Design review of an antibody Fv against bacterial ribosomal protein bS20

The target was the bacterial small ribosomal subunit protein bS20: MAQHKQALKRHRQSLKRNARNQHYTSMLRTYVKRARAAIAENPATAGEVIRKATSIIDRVSAKGVIPARTASRKIGRLMKAHAKALAGS

The starting Fv was: VH: EVQLVESGGGLVQPGGSLRLSCAASGFTVSSNVMHWVRQAPGKGLEWVGALLRGGETTYNSNLKSRFTISRDTSKNTVYLQMNSLRAEDTAVYYCARGNRKLGGLILAYWGQGTLVTVSS VL: DIQMTQSPSSLSASVGDRVTITCRASESIGIYRSWYQQKPGKAPKLLIYNTDKLHSGVPSRFSGSGSGTDFTLTISSLQPEDFATYYCKQFLYGLSTFGQGTKVEIK

Predicted complex (target, then binder):
């Protein structure tokens, strides 16, 4: 009986954590998409949009929503995309 | 043979203007990212800015209001236009080419430099 | 915005010594970091690109490494021709930034 009430409490808390994580993941995805669009439109002026995206990725990682290595990979891919666009492949 | 030859340096009064040239040979300037880097006497290197293949420019934030990078593809030459010159702009100015394979970020080819002196 | 701090500012070393120069960036994304050598009266010369890649024609005694905001240049056995000033550089957000330089004197 006490175990059943505690299981329900843990379930409700899990739902709250999942909703928070989905919010941060969706936000991260939005900013990465904006940074990639800025690179495609004009790589010379995309730097501040990219900087904002990397700040969001780092923040989301610091909240424990994604692993630090995942954050580093996402940031690295953005930097490589920017450098390639600036070189004019 | 890749070569970069800067010219146009000299003595200029404060508030004056000067245009530096970088004549390139062995490659096409419009197919490469081109950079300007300066070095004040006895000081370190300072990146001035770059001209991308598509004609867009990016600058050191401290210099962008006074300096403009351009090119003339018919002369295979890159320019640095410097306006409202100050004593702290006294430096050797280098032209450099980025490496295409390395994202244009790596300054693999350098000219000899041209000296600009801003003095009364 | 990005600050680049080299250490030490200068050093004296003997031929055969192992020399390490460190560069710390206020922000770093890890890969577009390079090292340049400059001798008096000469243009800089590229040594290391992309943190740890040796440029063509550079002796193998030069190496680079990096983690996070720190990256290093190592000369495994200093030679007389290695007397020079060394600069780190980082590319980030469409901008390049040099460190202030490290003067290496042979003693």
């Amino acid at each position: 009986m006490a175990q059943h009430k505690q299981a329900l409490k843990r379930h409700r808390q899990s739902l709250k954590r999942n909703a928070r994580n989905q919010h941060y993941t969706s936000m991260l995805r939005t900013y990465v998409k904006r940074a990639r669009a800025a690179i495609a439109e004009n790589p010379a002026t995309a730097g501040e949009v990219i900087r904002k995206a990397t700040s969001i990725i780092d923040r989301v990682s610091a909240k424990g929503v994604i692993p630090a290595r995942t954050a580093s990979r996402k940031i690295g891919r953005l930097m490589k995309a920017h450098a390639k666009a600036l070189a004019g492949s | 043979e890749v070569q970069l030859v800067e010219s146009g340096g000299g003595l200029v009064q404060p508030g004056g203007s000067l245009r530096l040239s970088c004549a390139a040979s062995g490659f096409t300037v419009s197919s490469n990212v081109m950079h300007w880097v300066r070095q004040a006497p006895g000081k370190g290197l300072e990146w001035v800015g770059a001209l991308l293949r598509g004609g867009e420019t990016t600058y050191n934030s401290n210099l962008k209001s006074r300096f403009t990078i351009s090119r003339d593809t018919s002369k295979n030459t890159v320019y640095l236009q410097m306006n409202s010159l100050r004593a702290e702009d006294t430096a050797v100015y280098y032209c450099a080419r980025g490496n295409r394979k390395l994202g244009g970020l790596i300054l693999a080819y350098w000219g000899q430099g041209t000296l600009v002196t801003v003095s009364s | 915005d990005i600050q680049m701090t080299q250490s030490p500012s200068s050093l004296s070393a003997s031929v055969g010594d192992r020399v390490t120069i460190t560069c710390r960036a206020s922000e770093s994304i890890g890969i577009y970091r390079s090292w340049y050598q400059q001798k008096p009266g000469k243009a800089p010369k590229l040594l290391i690109y992309n943190t740890d890649k040796l440029h063509s024609g550079v002796p193998s005694r030069f190496s680079g490494s990096g983690s996070g905001t720190d990256f290093t240049l190592t000369i495994s056995s200093l030679q007389p021709e290695d007397f020079a000033t060394y600069y780190c550089k980082q590319f980030l957000y469409g901008l390049s930034t040099f460190g202030q330089g490290t003067k290496v004197e042979i003693k």

The site was mostly helical. It comprised target G47, I50, R51, T54 and D58 along one stretch and I75, G76, M79, K80, H82, A83, L86 and A87 along another, with A44 and G88 in loops. Numbering runs sequentially along each chain. All structures and binding effects here, however plausible, were computed rather than measured.

The starting design had no reliable pose, so its residues had no assignable contacts. The first variant, heavy V33->S + light G30->Y, was predicted to be a looser binder. It too lacked a dependable pose that could explain the result.

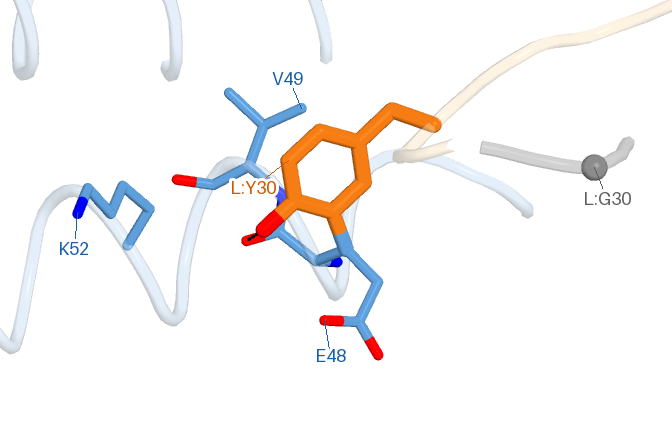
Light G30->Y near target E48, V49 and K52, with the old binder laid onto the new pose (old side chain gray, new orange, target residues blue). In every panel, a dashed line is a polar contact in that particular model; some don't hold up in repeat predictions, and the text doesn't count them.

Next came heavy G103->R + light Y32->R + light F91->Y. The model said this weakened the interface. Two positive charges may have suited this basic target poorly, but no firm pose supported that reading.

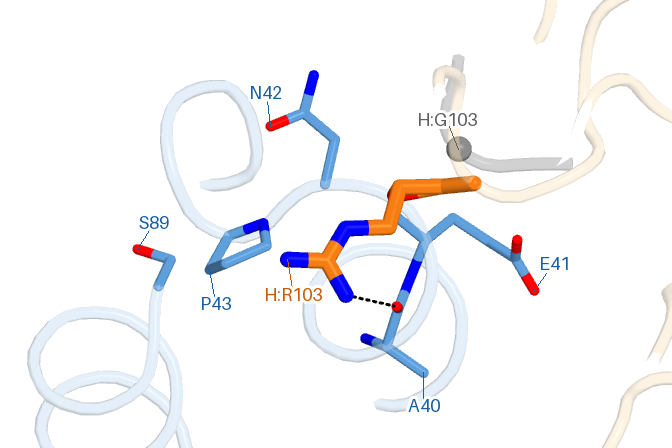
Heavy G103->R near target E41, N42 and P43, with the old binder overlaid.

The binder with heavy L52->W + light I29->V + light Y93->D was a weaker predicted hit than the start. Its placement remained uncertain.

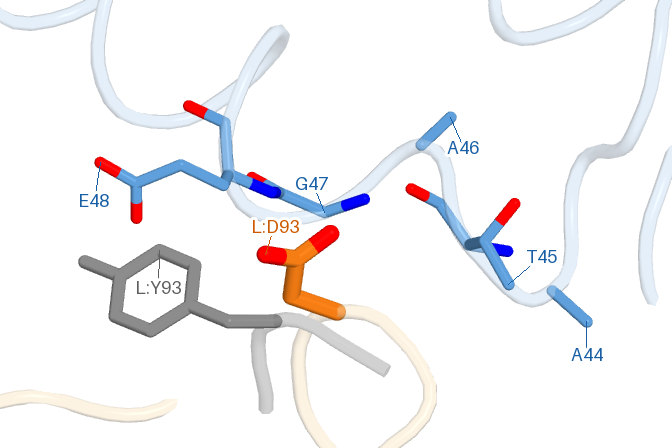
Light Y93->D near target A44 through E48, with the old binder overlaid.

Heavy R100->Y + heavy L105->I, both in CDR-H3, were evaluated together. This binder was expected to bind more weakly, and no trustworthy contacts showed why.

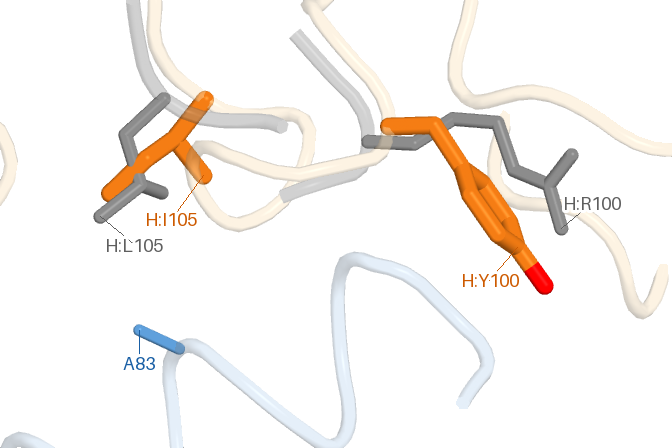
Heavy R100->Y + heavy L105->I with target A83.

Heavy R53->Y + heavy E56->N + light Y32->E removed two charges from CDR-H2 and added one to CDR-L1. The predicted result was a looser binder, again without a settled pose.

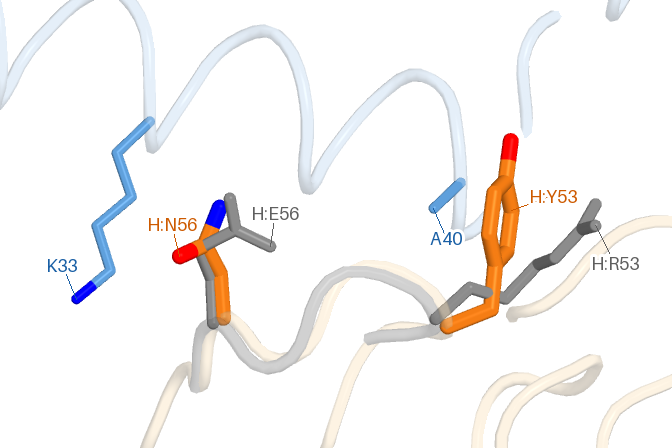
Heavy R53->Y + heavy E56->N near target K33 and A40, with the old binder overlaid.

For heavy V33->T + heavy E56->T + light Y93->A, the model indicated a weaker interface. Its geometry was too uncertain to interpret.

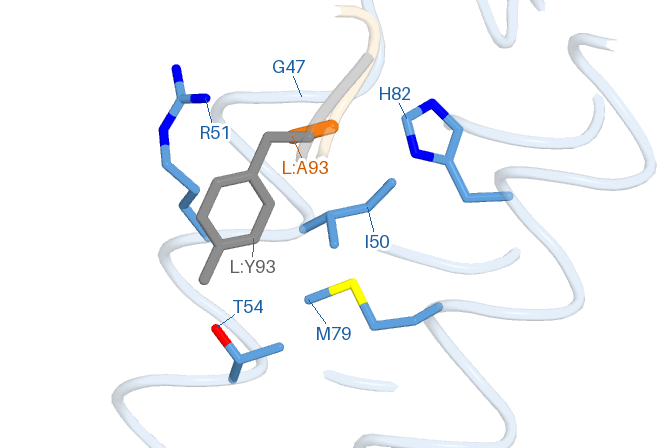
Light Y93->A with target I50, R51, T54 and M79.

With heavy L52->W + light I29->Y + light Y93->E, the binder was a weaker computed hit than the start and could not be placed reliably.

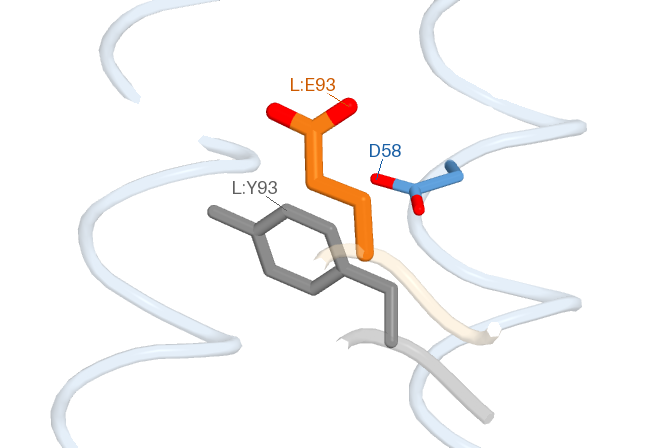
Light Y93->E near target D58, with the old binder overlaid.

Light E27->S + light Y93->L + light G94->L made the light loops less polar. This variant was predicted to bind more weakly, with its pose unresolved. The start was still the best design so far.

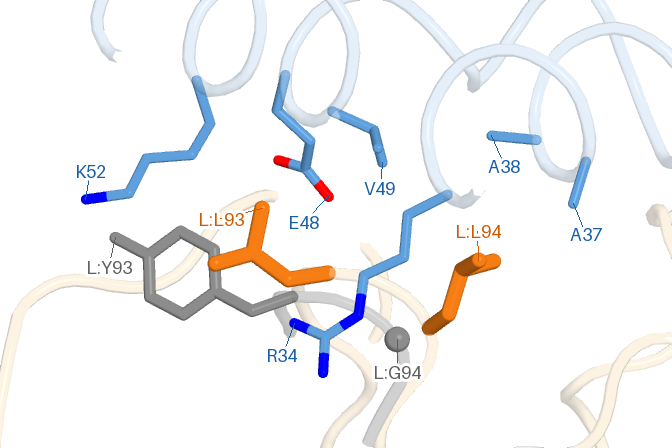
Light Y93->L + light G94->L near target R34, A37 and V49, with the old binder overlaid.

Heavy N32->Y + heavy L52->W + heavy L105->I changed one residue in each heavy CDR. The result was a tighter predicted binder, and all three mutations were carried forward. A pose now emerged, with heavy W52 against target A44 and L86 and heavy I105 against target A83, while heavy Y32 made no consistent contact. The broad indole plausibly bridged two nonpolar parts of the site. However, heavy W52 and I105 had each appeared in losing variants, so neither could take the credit alone.

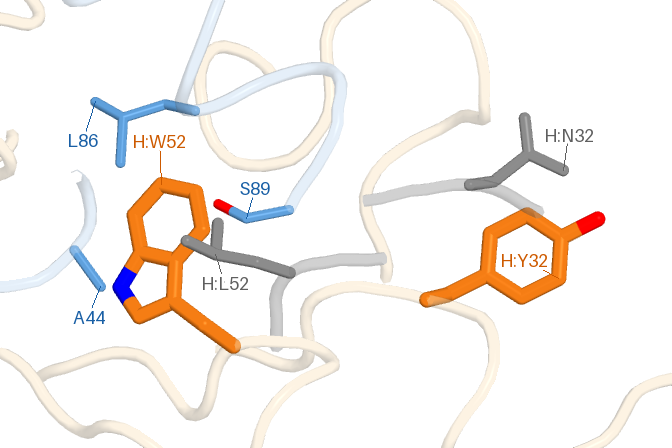
Heavy L52->W + heavy N32->Y with target A44, L86 and S89.

On that background came heavy R53->Q + light G30->L + light Y93->D. Heavy R53 had hydrogen-bonded to the backbone of target A87 and G88, and light G30 had no regular partner. Light Y93 had lain against target G47, I50, R51 and M79 and hydrogen-bonded to T54. The model said the interface weakened greatly, and the pose became unreliable. A short, charged aspartate probably could not replace the tyrosine's packing, though the other mutations may have contributed.

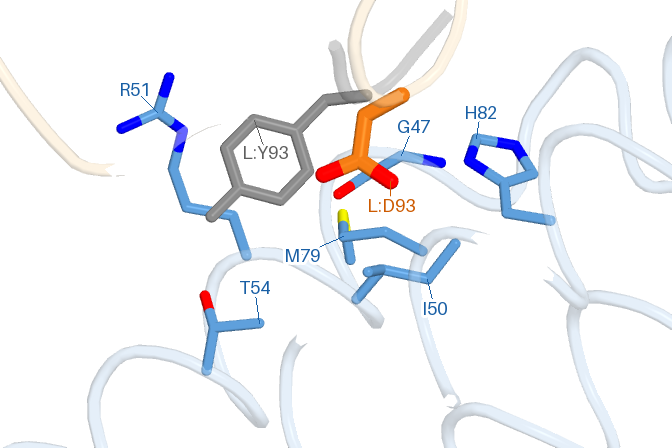
Light Y93->D laid onto the earlier pose, with target G47, I50, R51 and T54.

The following variant was heavy G54->V + light I29->W + light Y32->N. Heavy G54 had made no lasting contact, light I29 had touched target I75 and M79, and light Y32 had touched target A83. It was a comparable predicted hit to the best design so far and was not kept. Heavy V54 grazed target N42, light W29 retained the isoleucine's partners, and light N32 lost contact. Either small gains offset a loss, or none of these changes mattered much.

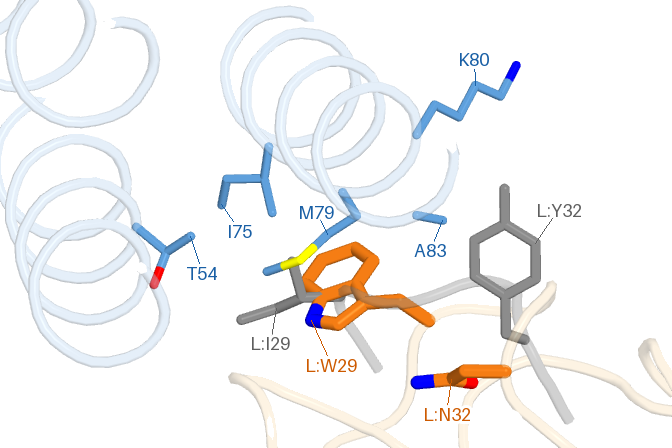
Light I29->W + light Y32->N with target I75, M79 and A83.

Heavy R100->W + light G30->D + light Y93->Q was then evaluated. Heavy R100 had only brushed target A87, light G30 had been unengaged, and light Y93 had covered the patch around target I50 and T54. Predicted binding was far weaker, with no clear pose. Glutamine can hydrogen-bond but has no ring, so lost aromatic packing was a plausible cause.

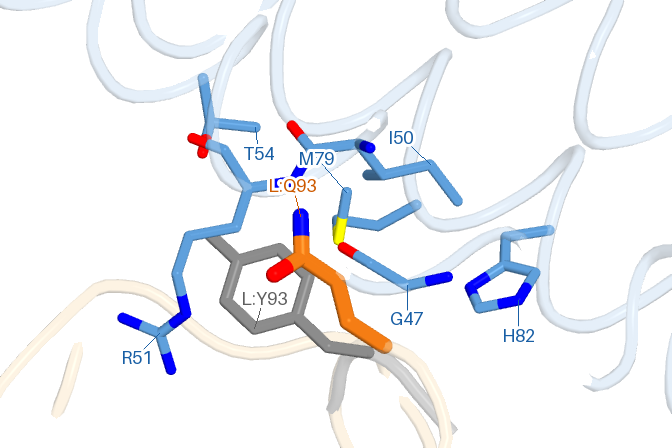
Light Y93->Q laid onto the earlier pose, with target I50, R51, T54 and M79.

Heavy E56->N + light L92->I + light Y93->K replaced the same tyrosine, along with a glutamate resting on target N42 and A44 and a leucine resting on target M79. It gave a much looser predicted binder of uncertain placement. Lysine may have both sacrificed the ring's packing and been repelled by target R51.

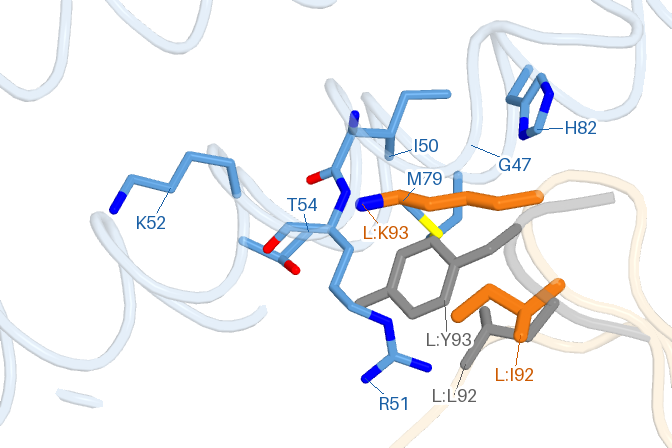
Light Y93->K + light L92->I laid onto the earlier pose, with target R51, T54 and M79.

In heavy L102->I + light Y32->H, the old leucine had skimmed target A87 and the old tyrosine had contacted target A83. The model found a weaker interface and no secure pose. Since light Y32->N had been tolerated in other company, losing that tyrosine did not by itself explain the result.

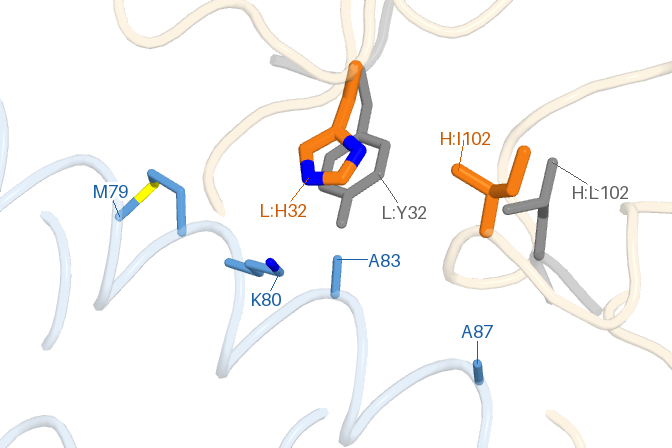
Light Y32->H + heavy L102->I with target M79, K80, A83 and A87.

Heavy G54->W + light L92->I + light Y93->A enlarged an unengaged glycine and again altered the CDR-L3 pair that touched target M79. This was a far weaker computed hit, and its contacts could not be assigned. Alanine would have left the patch around target I50 largely uncovered. Every large loss on this background shared the removal of light Y93, which suggested it was an anchor, although no variant changed it alone.

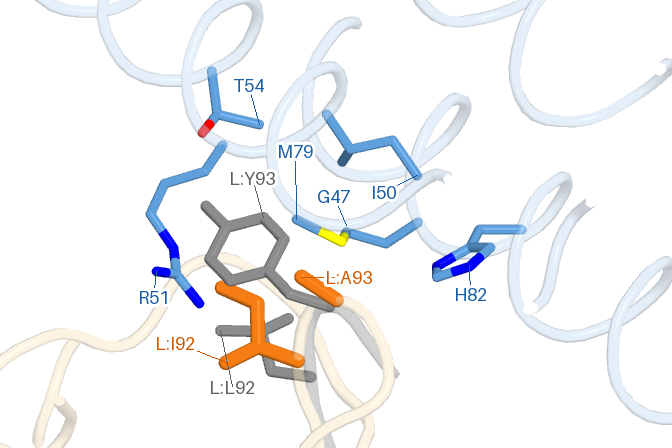
Light Y93->A + light L92->I with target I50, R51, T54 and M79.

Heavy R53->S + heavy E56->G + light G30->Y was evaluated next. Heavy R53 had bonded to the backbone of target A87 and G88, heavy E56 had rested on target N42 and A44, and light G30 had lacked a stable contact. This binder was predicted to bind far more strongly and became the best design so far. Light Y30 now lay on target I75 and M79, and heavy S53 kept the bond to target A87. Heavy G56 only grazed target A44, which heavy T58 now packed against. Heavy I105 lost its contact with target A83, light I29 with target I75, and light Y93 with target M79.

The new ring seemed to take over the hydrophobic patch, while smaller CDR-H2 residues may have let that loop settle better. Light G30->Y had also been in the losing first variant, so any benefit probably depended on the surrounding sequence.

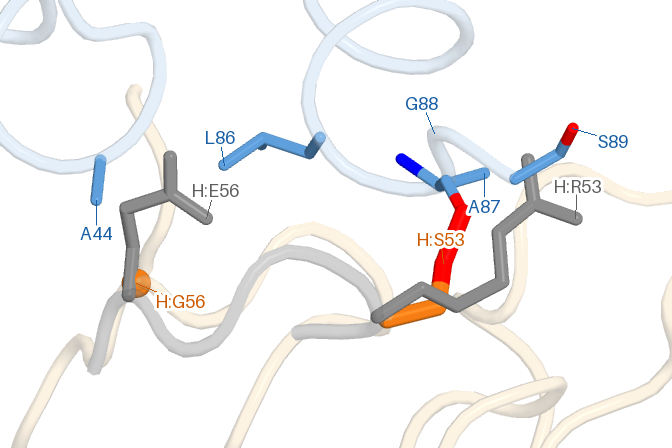
Heavy R53->S + heavy E56->G near target A44, A87 and G88, with the old binder overlaid.

Heavy T58->N + heavy R100->Y replaced the threonine on target A44 and an arginine that by then had no persistent contact. The predicted binder was tighter, and both mutations were kept. Heavy N58 hydrogen-bonded to the backbone of target A44, and heavy W52 again packed against that residue. Heavy S53 gained a main-chain hydrogen bond with target L86 and a bond to the backbone of G88. Heavy Y100 remained unengaged, so better seating of CDR-H2 was the likelier explanation, though an indirect effect of the tyrosine could not be excluded.

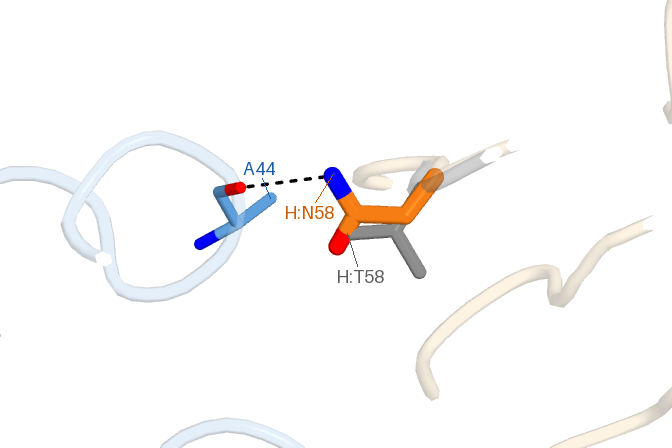
Heavy T58->N with target A44.

That variant was the best overall, with a confidently modelled interface and far better predicted binding than the start: VH: EVQLVESGGGLVQPGGSLRLSCAASGFTVSSYVMHWVRQAPGKGLEWVGALWSGGGTNYNSNLKSRFTISRDTSKNTVYLQMNSLRAEDTAVYYCARGNYKLGGIILAYWGQGTLVTVSS VL: DIQMTQSPSSLSASVGDRVTITCRASESIYIYRSWYQQKPGKAPKLLIYNTDKLHSGVPSRFSGSGSGTDFTLTISSLQPEDFATYYCKQFLYGLSTFGQGTKVEIK

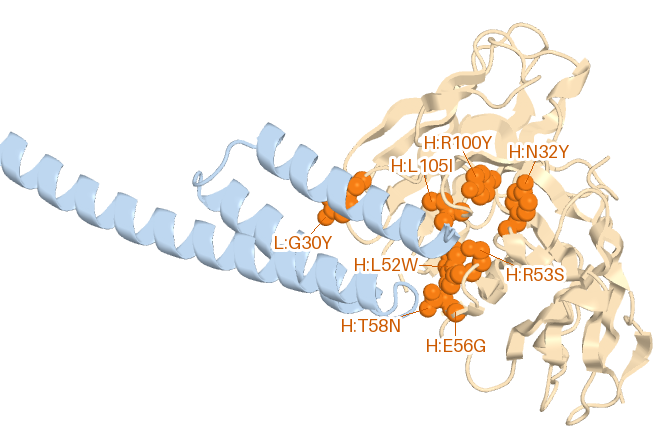
The final complex, with the target pale blue, the binder pale orange and side chains that differ from the start as orange spheres.

The predictions favored aromatic and aliphatic light-chain residues across the target's helices. Light Y93 covered target G47, I50 and R51 and hydrogen-bonded to T54, while light Y30 covered target T54, I75 and M79 and hydrogen-bonded to D58. Tyrosine appeared to suit both positions by pairing a ring with a hydroxyl. Light I31, Y32 and L92 also gathered around target M79, light F91 met target L86, and light E27 formed a salt bridge with target R51.

On the heavy chain, they favored a large aromatic at 52, spanning target A44 and L86, with glycine at 56 and short polar residues at 53 and 58 to bond to the target's backbone. They most consistently disfavored variants that replaced light Y93, whether with a charged, polar or aliphatic residue. Because every variant combined mutations, these preferences for individual positions remained inferences.